# A nanobody against a stage 0 sporulation protein A homolog

Let's begin with a tyrosine. It sits on a loop of our target, a stage 0 sporulation protein A homolog from the Terrabacteria group, between a glycine and a glutamate. Alongside lies a helical surface of mixed aromatic and acidic side chains, and together they form our site. Nothing here comes from a binding experiment: every structure and every effect is a prediction.

The target, possibly one domain of the full protein: MASKQRILIVDDDENIAELISLYLTKECYETKIVYDGESALSELSVFKPNLILLDLMLPGIDGYQVCREIRKNNNVPIIMLSAKGETFDKVLGLELGADDYIIKPFETKEMVARVKAVLRRYHMPQSIGVDSSNAKCVNYPDLSINLDNYSVNYMGKNVEMPPKELELLYFLASAPNQVFTREQLLDNIWGYEYIGDTRTVDVHIKRIREKIKDHAHWNIETVWGIGYKFVTK

The starting nanobody: QVQLVESGGGLVQAEGSLRLSCLVSGDGLRNNPVGWYRQAPGKQREFVARINMIGLTYYADSVRGRFTISKDNSKKTLYLQMGSLQPEDTAVYYCRLKPLSSYWGQGTQVTVSS

Computed backbone of the complex, before any changes:
Amino acid sequence: MASKQRILIVDDDENIAELISLYLTKECYETKIVYDGESALSELSVFKPNLILLDLMLPGIDGYQVCREIRKNNNVPIIMLSAKGETFDKVLGLELGADDYIIKPFETKEMVARVKAVLRRYHMPQSIGVDSSNAKCVNYPDLSINLDNYSVNYMGKNVEMPPKELELLYFLASAPNQVFTREQLLDNIWGYEYIGDTRTVDVHIKRIREKIKDHAHWNIETVWGIGYKFVTK
Amino acid sequence: QVQLVESGGGLVQAEGSLRLSCLVSGDGLRNNPVGWYRQAPGKQREFVARINMIGLTYYADSVRGRFTISKDNSKKTLYLQMGSLQPEDTAVYYCRLKPLSSYWGQGTQVTVSS
């Protein structure tokens, strides 16, 4: 099980910060939001981020000063956020040691891509602790399931799944070695309002198995007469 | 027996926000899917949102993007954060847990004025 990379979000605009956190959490990052520069500096030693998204216009010390202070003793990647894309601020920010620069308003897909690109350049072996319940991502050998971006990576390749197949797979893999009855799976994935029967679960398991074959370290096991479980070996 | 107590309703102007709470006794919140339903005057009770035992969330089309369901197992509380409220959101809101499908709480009234 791989731990998540941590991203510190520094922006006094709560709506922008929450939007960034939402999309980064969907990409299996752990996030923390602070709303001023002093808090950002304090969180370096507590949250120990792998990357900082740093707004330039902060109450108190501004983002340029925050970047300068960080760079005195720390090489953590910094991506600066700027309103309206002032060219002069971009040059200054990069000269102060920022690794990239994003202009508001930004496309969320571009923001995610830039975060990934910067982290790739600074990729380090994982040195940080495990997970949060806020992320909808599970990982096993040769299997990565991300419900936030609706992706499954199996044996190094992306596998397309309809939403209910993906949700069912994620549910089972999130609670390994636990047997769930067909009724429990139906209620958790389709809800109490669903008027179909439990054969819906069997059909979806069959479709998952057509895409995701048994693996040496895990598989979906039928518990005859009861239901299903995700087994780890 | 599991009990469900809704709170947080009230009068709010259109485009306003409101947060509903539902206290769930015992381990019901941890072990079951739980959800919010609403009933407007003269209409049938309808699904609003559900969160399952591992935290997956589901929303009715009419509220997707405006409402957020969440839960806190340690506080045994289910939440519904309602934003961008419109007059058609006016209803009595109920929380529900399937083993208690024959039991609906008294609900909490939400009234959205134009």
């Amino acid at each position: 099980m791989a731990s998540k990379q941590r991203i510190l979000i520094v922006d006094d605009d709560e709506n922008i910060a929450e939007l960034i956190s939402l999309y980064l959490t969907k990409e299996c990052y752990e996030t923390k939001i602070v709303y001023d520069g002093e808090s950002a500096l304090s969180e370096l030693s507590v949250f120990k981020p792998n990357l900082i998204l740093l707004d330039l216009m902060l109450p108190g010390i501004d983002g340029y000063q925050v970047c300068r202070e960080i760079r005195k003793n720390n090489n953590v990647p910094i991506i600066m956020l700027s309103a309206k894309g002032e060219t002069f601020d971009k040059v200054l920010g990069l000269e102060l040691g920022a690794d990239d620069y994003i202009i508001k308003p930004f496309e969320t897909k571009e923001m995610v891509a830039r975060v990934k690109a910067v982290l790739r350049r600074y990729h380090m072996p994982q040195s940080i602790g495990v997970d949060s319940s806020n992320a909808k991502c599970v990982n096993y050998p040769d299997l990565s399931i991300n419900l936030d971006n609706y992706s499954v990576n199996y044996m190094g390749k992306n596998v397309e799944m309809p939403p209910k197949e993906l949700e069912l797979l994620y549910f089972l893999a999130s609670a390994p070695n636990q047997v769930f009855t067909r009724e429990q799976l139906l209620d958790n994935i389709w809800g109490y309002e669903y008027i179909g029967d439990t054969r819906t679960v069997d059909v979806h398991i069959k479709r998952i198995r057509e895409k995701i074959k048994d693996h040496a370290h895990w598989n979906i096991e039928t518990v005859w007469g009861i239901g299903y479980k995700f087994v780890t070996k | 027996q599991v009990q469900l107590v809704e709170s947080g309703g009230g009068l709010v102007q259109a485009e306003g926000s409101l947060r509903l709470s539902c206290l769930v006794s015992g381990d019901g919140l941890r072990n079951n899917p739980v959800g919010w339903y609403r009933q407007a005057p003269g209409k049938q009770r309808e699904f609003v949102a559900r969160i399952n035992m591992i935290g997956l969330t589901y929303y009715a089309d009419s509220v997707r993007g405006r409402f957020t369901i969440s839960k806190d197992n340690s506080k045994k509380t289910l939440y519904l954060q309602m934003g961008s409220l419109q007059p058609e959101d006016t209803a009595v809101y109920y929380c529900r847990l399937k083993p208690l499908s024959s039991y609906w709480g008294q609900g909490t009234q939400v009234t959205v004025s134009s």

Numbering runs sequentially along each chain rather than by an antibody scheme. The nanobody ends at 114, and every residue we meet above that belongs to the target, including our tyrosine, Tyr192. We compare each mutant with the working design, the best one so far.

## 1. p.Met53Ile

We start in the nanobody's CDR2, where Met53 rests against the target's Phe171, Phe180 and Asn188, with a backbone hydrogen bond to the last.

Predicted affinity rises, and this becomes the working design. Isoleucine keeps the same partners, while the nanobody shifts and its Leu56 leaves Lys136. The contacts don't explain the gain, though a stiffer hydrophobic side chain may settle more readily against the two rings.

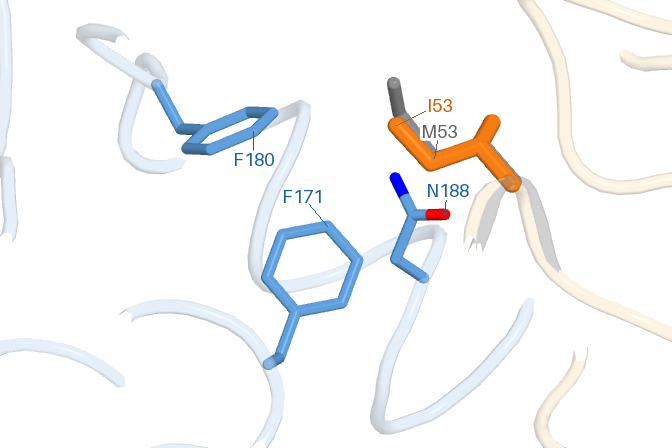
Here is p.Met53Ile by Phe171, Phe180 and Asn188, with the old side chain gray (overlaid on the new pose), the new one orange and target residues blue. The close-ups each come from a single predicted structure, whose polar contacts are dashed; some don't hold up in repeat predictions, and the text doesn't count them.

## 2. p.Ile53Asn

Now that isoleucine, lying against both phenylalanines and Asn188, becomes a polar residue of similar size.

Predicted affinity falls sharply. Asn53 keeps the backbone bond and touches Phe171 but loses Phe180. An amide is probably poorly repaid for shedding water beside aromatic rings.

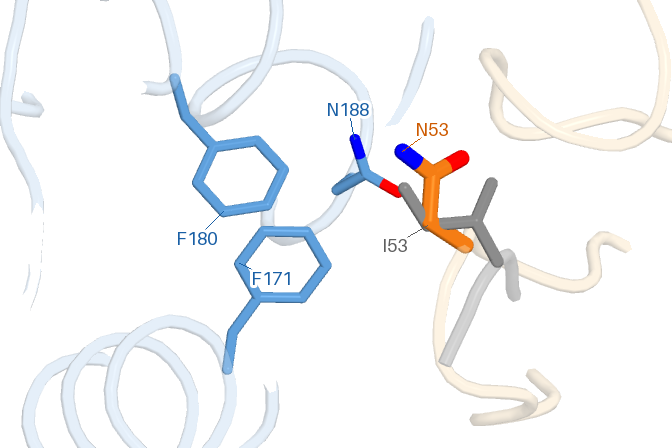
We see p.Ile53Asn with the target's Phe171, Phe180 and Asn188.

## 3. p.Lys98Asn

Over in CDR3, Lys98 forms a salt bridge with Asp187 and leans on Tyr192.

With asparagine there, predicted affinity falls. The Tyr192 contact survives, but the bridge goes. As the pose moves, the nanobody's Pro33 loses packing on Tyr192 and its Tyr37 loses a hydrogen bond to Glu193, although Tyr58 gains one to Ile189's backbone. The missing charge is a plausible cause.

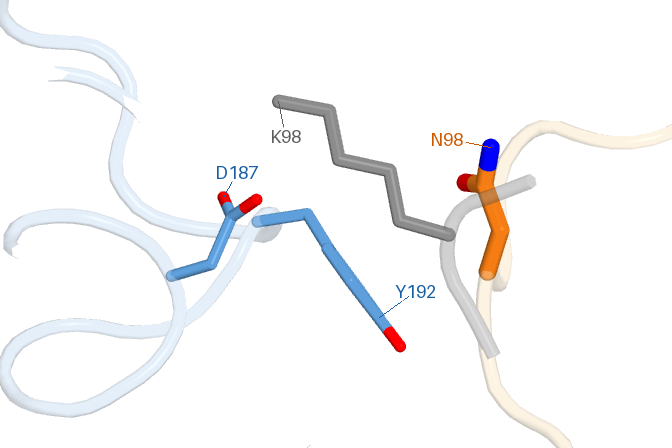
This is p.Lys98Asn beside the target's Asp187 and Tyr192.

## 4. p.Gly55Arg

Gly55, in CDR2, only grazes the target's Lys136.

Arginine leaves predicted affinity essentially unchanged, so we keep glycine. The new side chain finds no lasting partner, which suggests that it points into solvent.

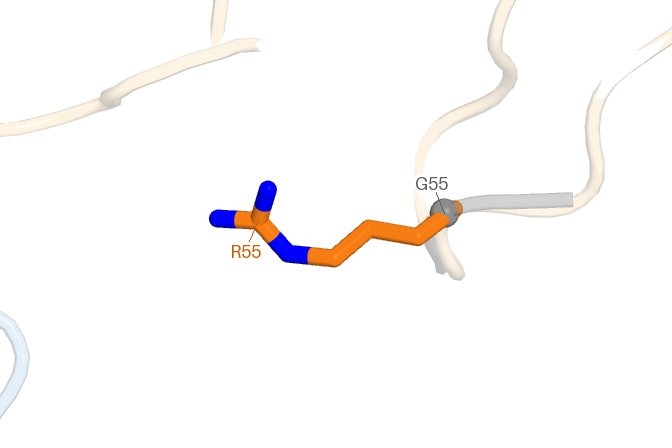
For p.Gly55Arg, the old binder is overlaid on the new pose, with no target residue near enough to draw.

## 5. p.Asn52Tyr

Asn52, also in CDR2, nestles against the target's Asn188 and hydrogen bonds to its backbone.

The result is a steep fall in predicted affinity. No reliable pose emerges, so we have no new contacts to read. Presumably the ring is too bulky for a spot where a small amide fits.

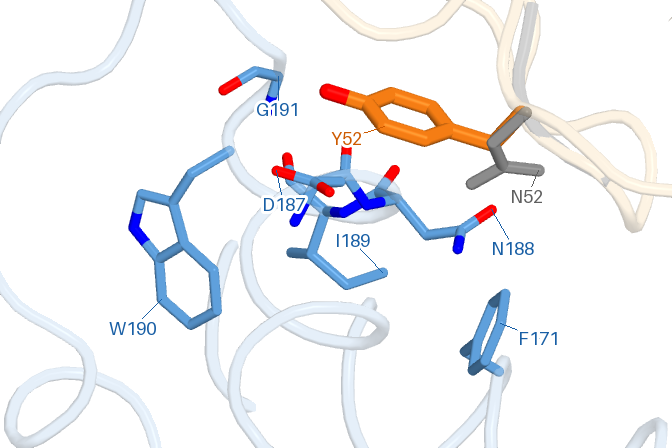
Laid onto the earlier pose, p.Asn52Tyr appears with the target's Phe171 and Asp187 through Gly191.

## 6. p.Tyr58Phe

What does one hydroxyl do? Tyr58 of CDR2 lies against Glu167 and hydrogen bonds to it.

Without that group, predicted affinity falls. The ring leaves Glu167 and settles on Ile189. The lost bond may contribute, since a carboxylate gains little from a plain phenyl ring.

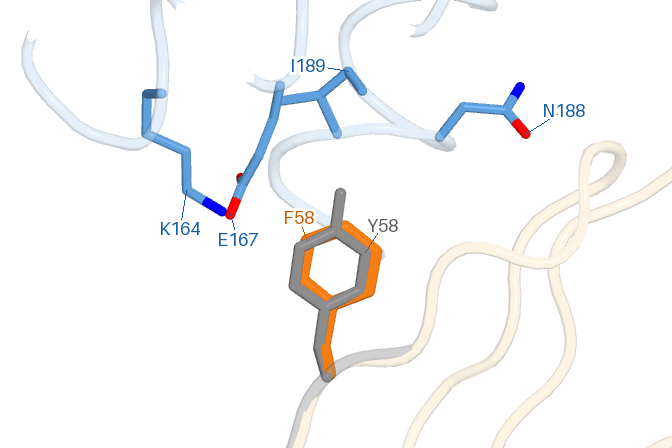
Here p.Tyr58Phe is shown near Lys164, Glu167, Asn188 and Ile189, with the old binder overlaid on the new pose.

## 7. p.Pro33Asn

In CDR1, Pro33 touches Asp187, Asn188 and Tyr192, and makes a backbone hydrogen bond to that tyrosine.

Again predicted affinity falls. Yet Asn33 keeps all of this and adds a hydrogen bond to Asp187's backbone. The shifted pose brings the nanobody's Arg50 near the like-charged Lys164, and that repulsion, or the loss of proline's rigidity, may outweigh the extra bond.

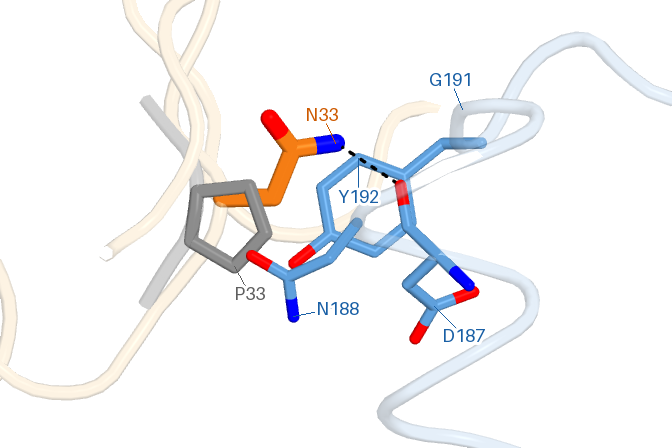
This view shows p.Pro33Asn with Asp187, Asn188, Gly191 and Tyr192.

## 8. p.Ile54Leu and p.Tyr58Arg

Here we have two CDR2 substitutions. Ile54 covers Tyr170 and Phe171, while Tyr58 bonds to Glu167.

Predicted affinity falls a long way, and the mutant has no dependable pose. Leucine's different branching might fit badly, or arginine might clash electrostatically with the target's Lys164; we can't separate them.

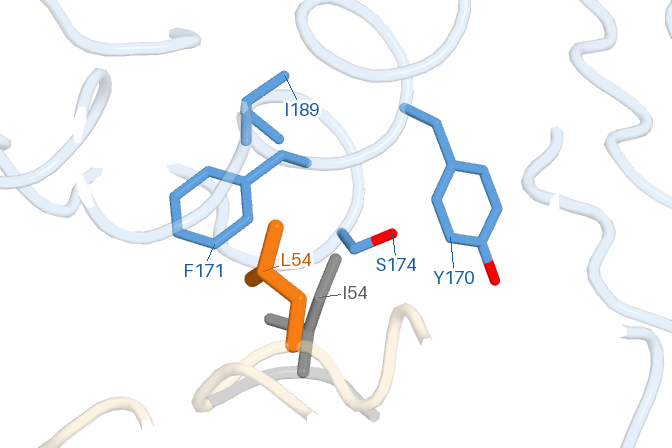
Laid onto the earlier pose, p.Ile54Leu is drawn with Tyr170, Phe171, Ser174 and Ile189.

## 9. p.Pro33Ile

Back to Pro33, with its packing on Asp187, Asn188 and Tyr192 and its backbone bond.

Isoleucine brings a large fall in predicted affinity. It touches the same residues, but the bond disappears. The nanobody's Phe47 comes off Glu193 and its Arg50 off Gly191, though Leu56 regains Lys136. With both polar and hydrophobic replacements faring worse, proline's compact, rigid shape seems to be what counts.

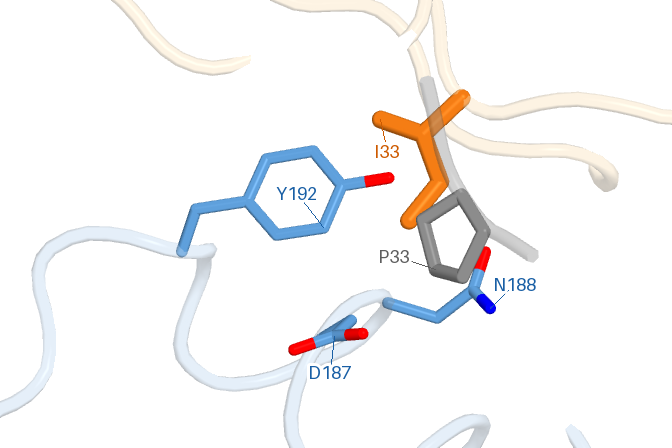
We see p.Pro33Ile against Asp187, Asn188 and Tyr192.

## 10. p.Ile54Val and p.Lys98Arg

Both substitutions are conservative. Ile54 sits on Tyr170 and Phe171, and Lys98 pairs with Asp187 while touching Tyr192.

Predicted affinity holds level, and neither is carried forward. Val54 adds Ser174 to its partners and Arg98 preserves the lysine's contacts, while the nanobody's Arg50 loses its salt bridge with Glu193. Both may be tolerated, or their effects may cancel.

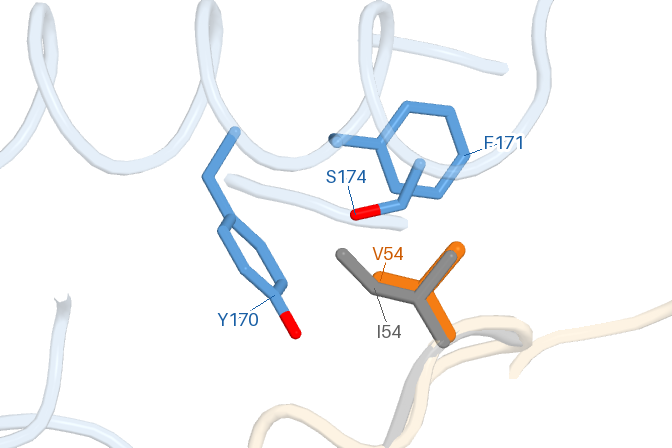
Here is p.Ile54Val by Tyr170, Phe171 and Ser174, with the old binder overlaid on the new pose.

## 11. p.Tyr58Phe and p.Leu97Met

We again remove the hydroxyl that bonds to Glu167, this time also changing CDR3's Leu97, which just brushes Tyr192.

Predicted affinity stays about the same, so the working design stands. Phe58 moves to Ile189 as before, and Met97 hardly reaches Tyr192. Since p.Tyr58Phe alone does worse, methionine may compensate, but the contacts don't show how. We should be cautious about that hydroxyl's worth.

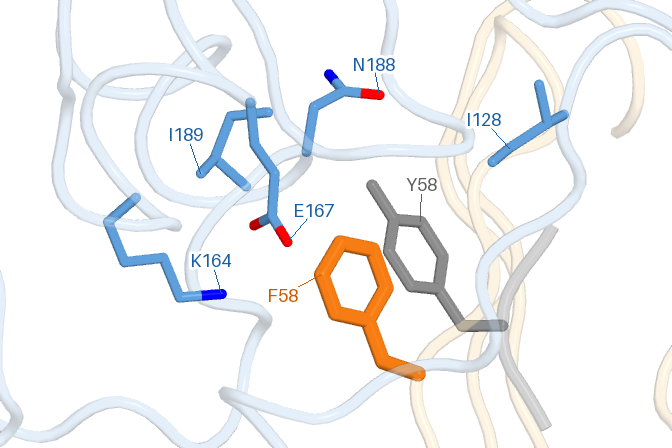
This is p.Tyr58Phe with the target's Ile128, Lys164, Glu167, Asn188 and Ile189.

## 12. p.Leu56Met

Leu56, in CDR2, rests on the target's Leu147 and Tyr170.

With methionine, predicted affinity rises, and we have a new working design. Met56 keeps both partners and reaches Glu167, Phe171 and Ile189, although the nanobody's Phe47 slips off Glu193. A longer, unbranched chain probably fills this largely hydrophobic patch better.

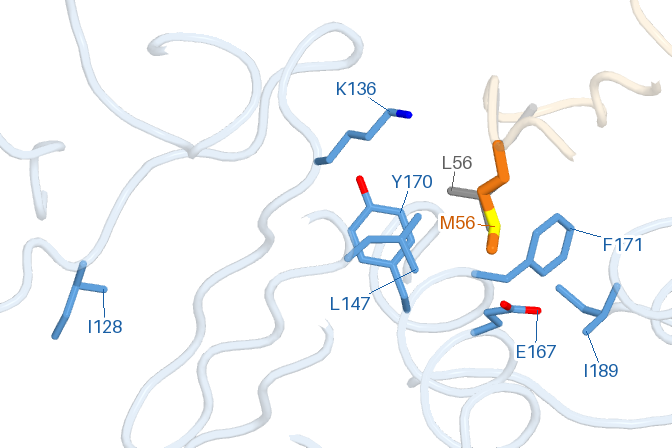
Around p.Leu56Met we see Leu147, Glu167, Tyr170, Phe171 and Ile189, along with Ile128 and Lys136.

## 13. p.Ile53His and p.Tyr58Gln

In the working design, Ile53 touches Phe171 and bonds through its backbone to Asn188. Tyr58 bonds to Glu167 and now also lies on Ile189.

Predicted affinity falls heavily, with no trustworthy pose. Polarity at 53 would echo the asparagine mutant, but losing the ring at 58 could equally be responsible.

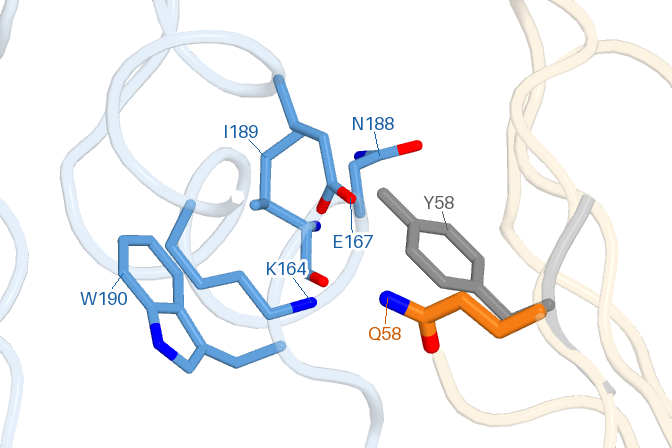
Laid onto the earlier pose, p.Tyr58Gln appears with Lys164, Glu167, Asn188, Ile189 and Trp190.

## 14. p.Arg50Lys and p.Tyr58Lys

Two CDR2 residues become lysines: Arg50, currently packed on Gly191, and Tyr58, on Glu167 and Ile189.

The fall in predicted affinity is large. And yet both form salt bridges, Lys50 with Glu193 and Lys58 with Glu167. Lys58 also comes close to the positive Lys164, the packing on Gly191 and Ile189 goes, and the nanobody's Tyr37 loses packing on Glu193. Apparently the bridges can't repay those costs, though we can't single out either substitution.

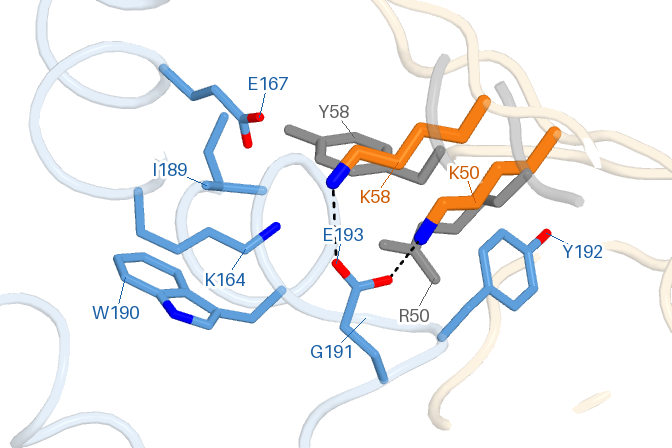
Here p.Arg50Lys and p.Tyr58Lys are drawn with Lys164, Glu167 and Ile189 through Glu193.

## 15. p.Pro99Ala

Pro99, in CDR3, has only a glancing contact with Tyr192.

Alanine makes no appreciable difference to predicted affinity, and proline stays. Ala99 has no steady partner. Elsewhere the nanobody's Ile53 regains Phe180 and Arg96 meets Tyr192, while Tyr58 leaves Ile189. Position 99 looks peripheral.

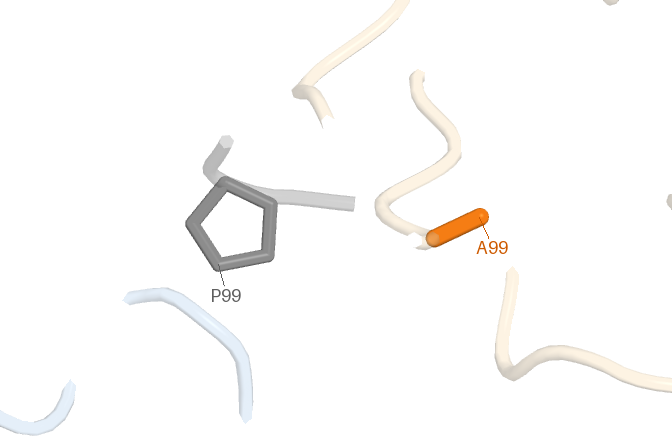
For p.Pro99Ala, the old binder is overlaid on the new pose, and no target residue lies close enough to appear.

## 16. p.Ile54Val and p.Leu97Tyr

Ile54 still lies on Tyr170 and Phe171, and Leu97 still skims Tyr192.

Predicted affinity rises, and we keep both substitutions. Val54 trades Tyr170 for Ser174, and Tyr97 packs against Tyr192. The nanobody's Phe47 returns to Glu193 and its Ile53 to Phe180. The aromatic pairing is an attractive explanation, but neither substitution is tested alone.

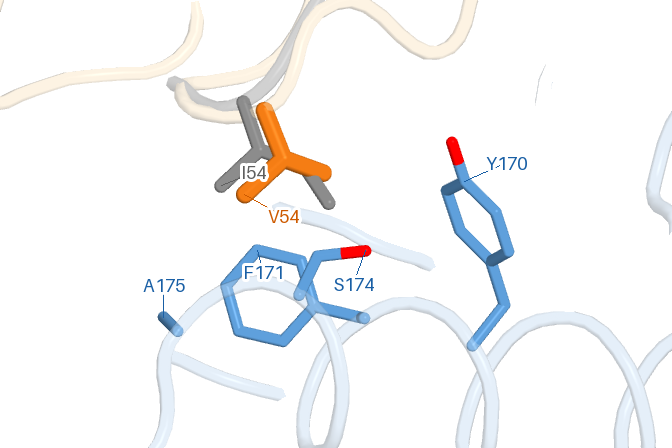
We see p.Ile54Val with Tyr170, Phe171, Ser174 and Ala175.

## What the target wants

That last mutant is our best overall, carrying p.Met53Ile, p.Ile54Val, p.Leu56Met and p.Leu97Tyr. Its predicted affinity is far above the starting design's, and its interface is modelled with confidence.

The final nanobody: QVQLVESGGGLVQAEGSLRLSCLVSGDGLRNNPVGWYRQAPGKQREFVARINIVGMTYYADSVRGRFTISKDNSKKTLYLQMGSLQPEDTAVYYCRYKPLSSYWGQGTQVTVSS

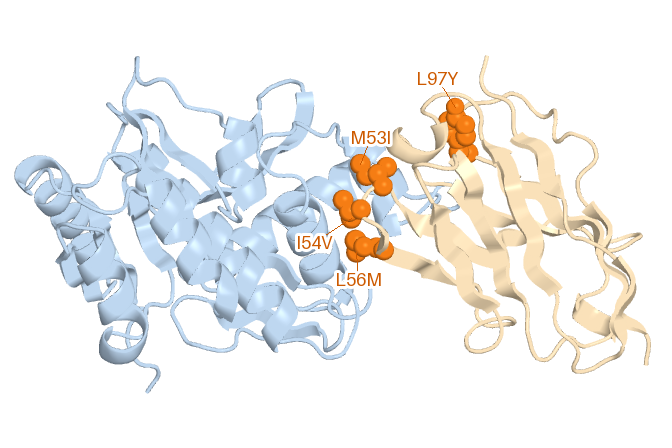
The whole final complex shows the target in pale blue, the nanobody in pale orange and the side chains that differ from the start as orange spheres.

So what do the predictions favor? Around the target's Phe171, they favor hydrophobic CDR2 side chains: isoleucine at 53, valine or isoleucine at 54, and a flexible methionine at 56. Beside the target's Asn188, they favor keeping the small Asn52 and the rigid Pro33, both hydrogen bonded to the target. Position 58 does best with an aromatic ring, preferably a tyrosine that can bond to Glu167.

At the target's loop, the favored design sets Tyr97 against Tyr192, while Tyr37, Phe47 and Arg50 gather around Glu193. A long, positive side chain seems preferable at 98, although the final model lacks its salt bridge to Asp187. Positions 55 and 99 appear more forgiving.

The predictions argue against polarity at 53, bulk at 52, replacing Pro33, and probably bringing positive charge near the target's Lys164. In these models, an extra hydrogen bond or salt bridge does not make up for a poorer fit.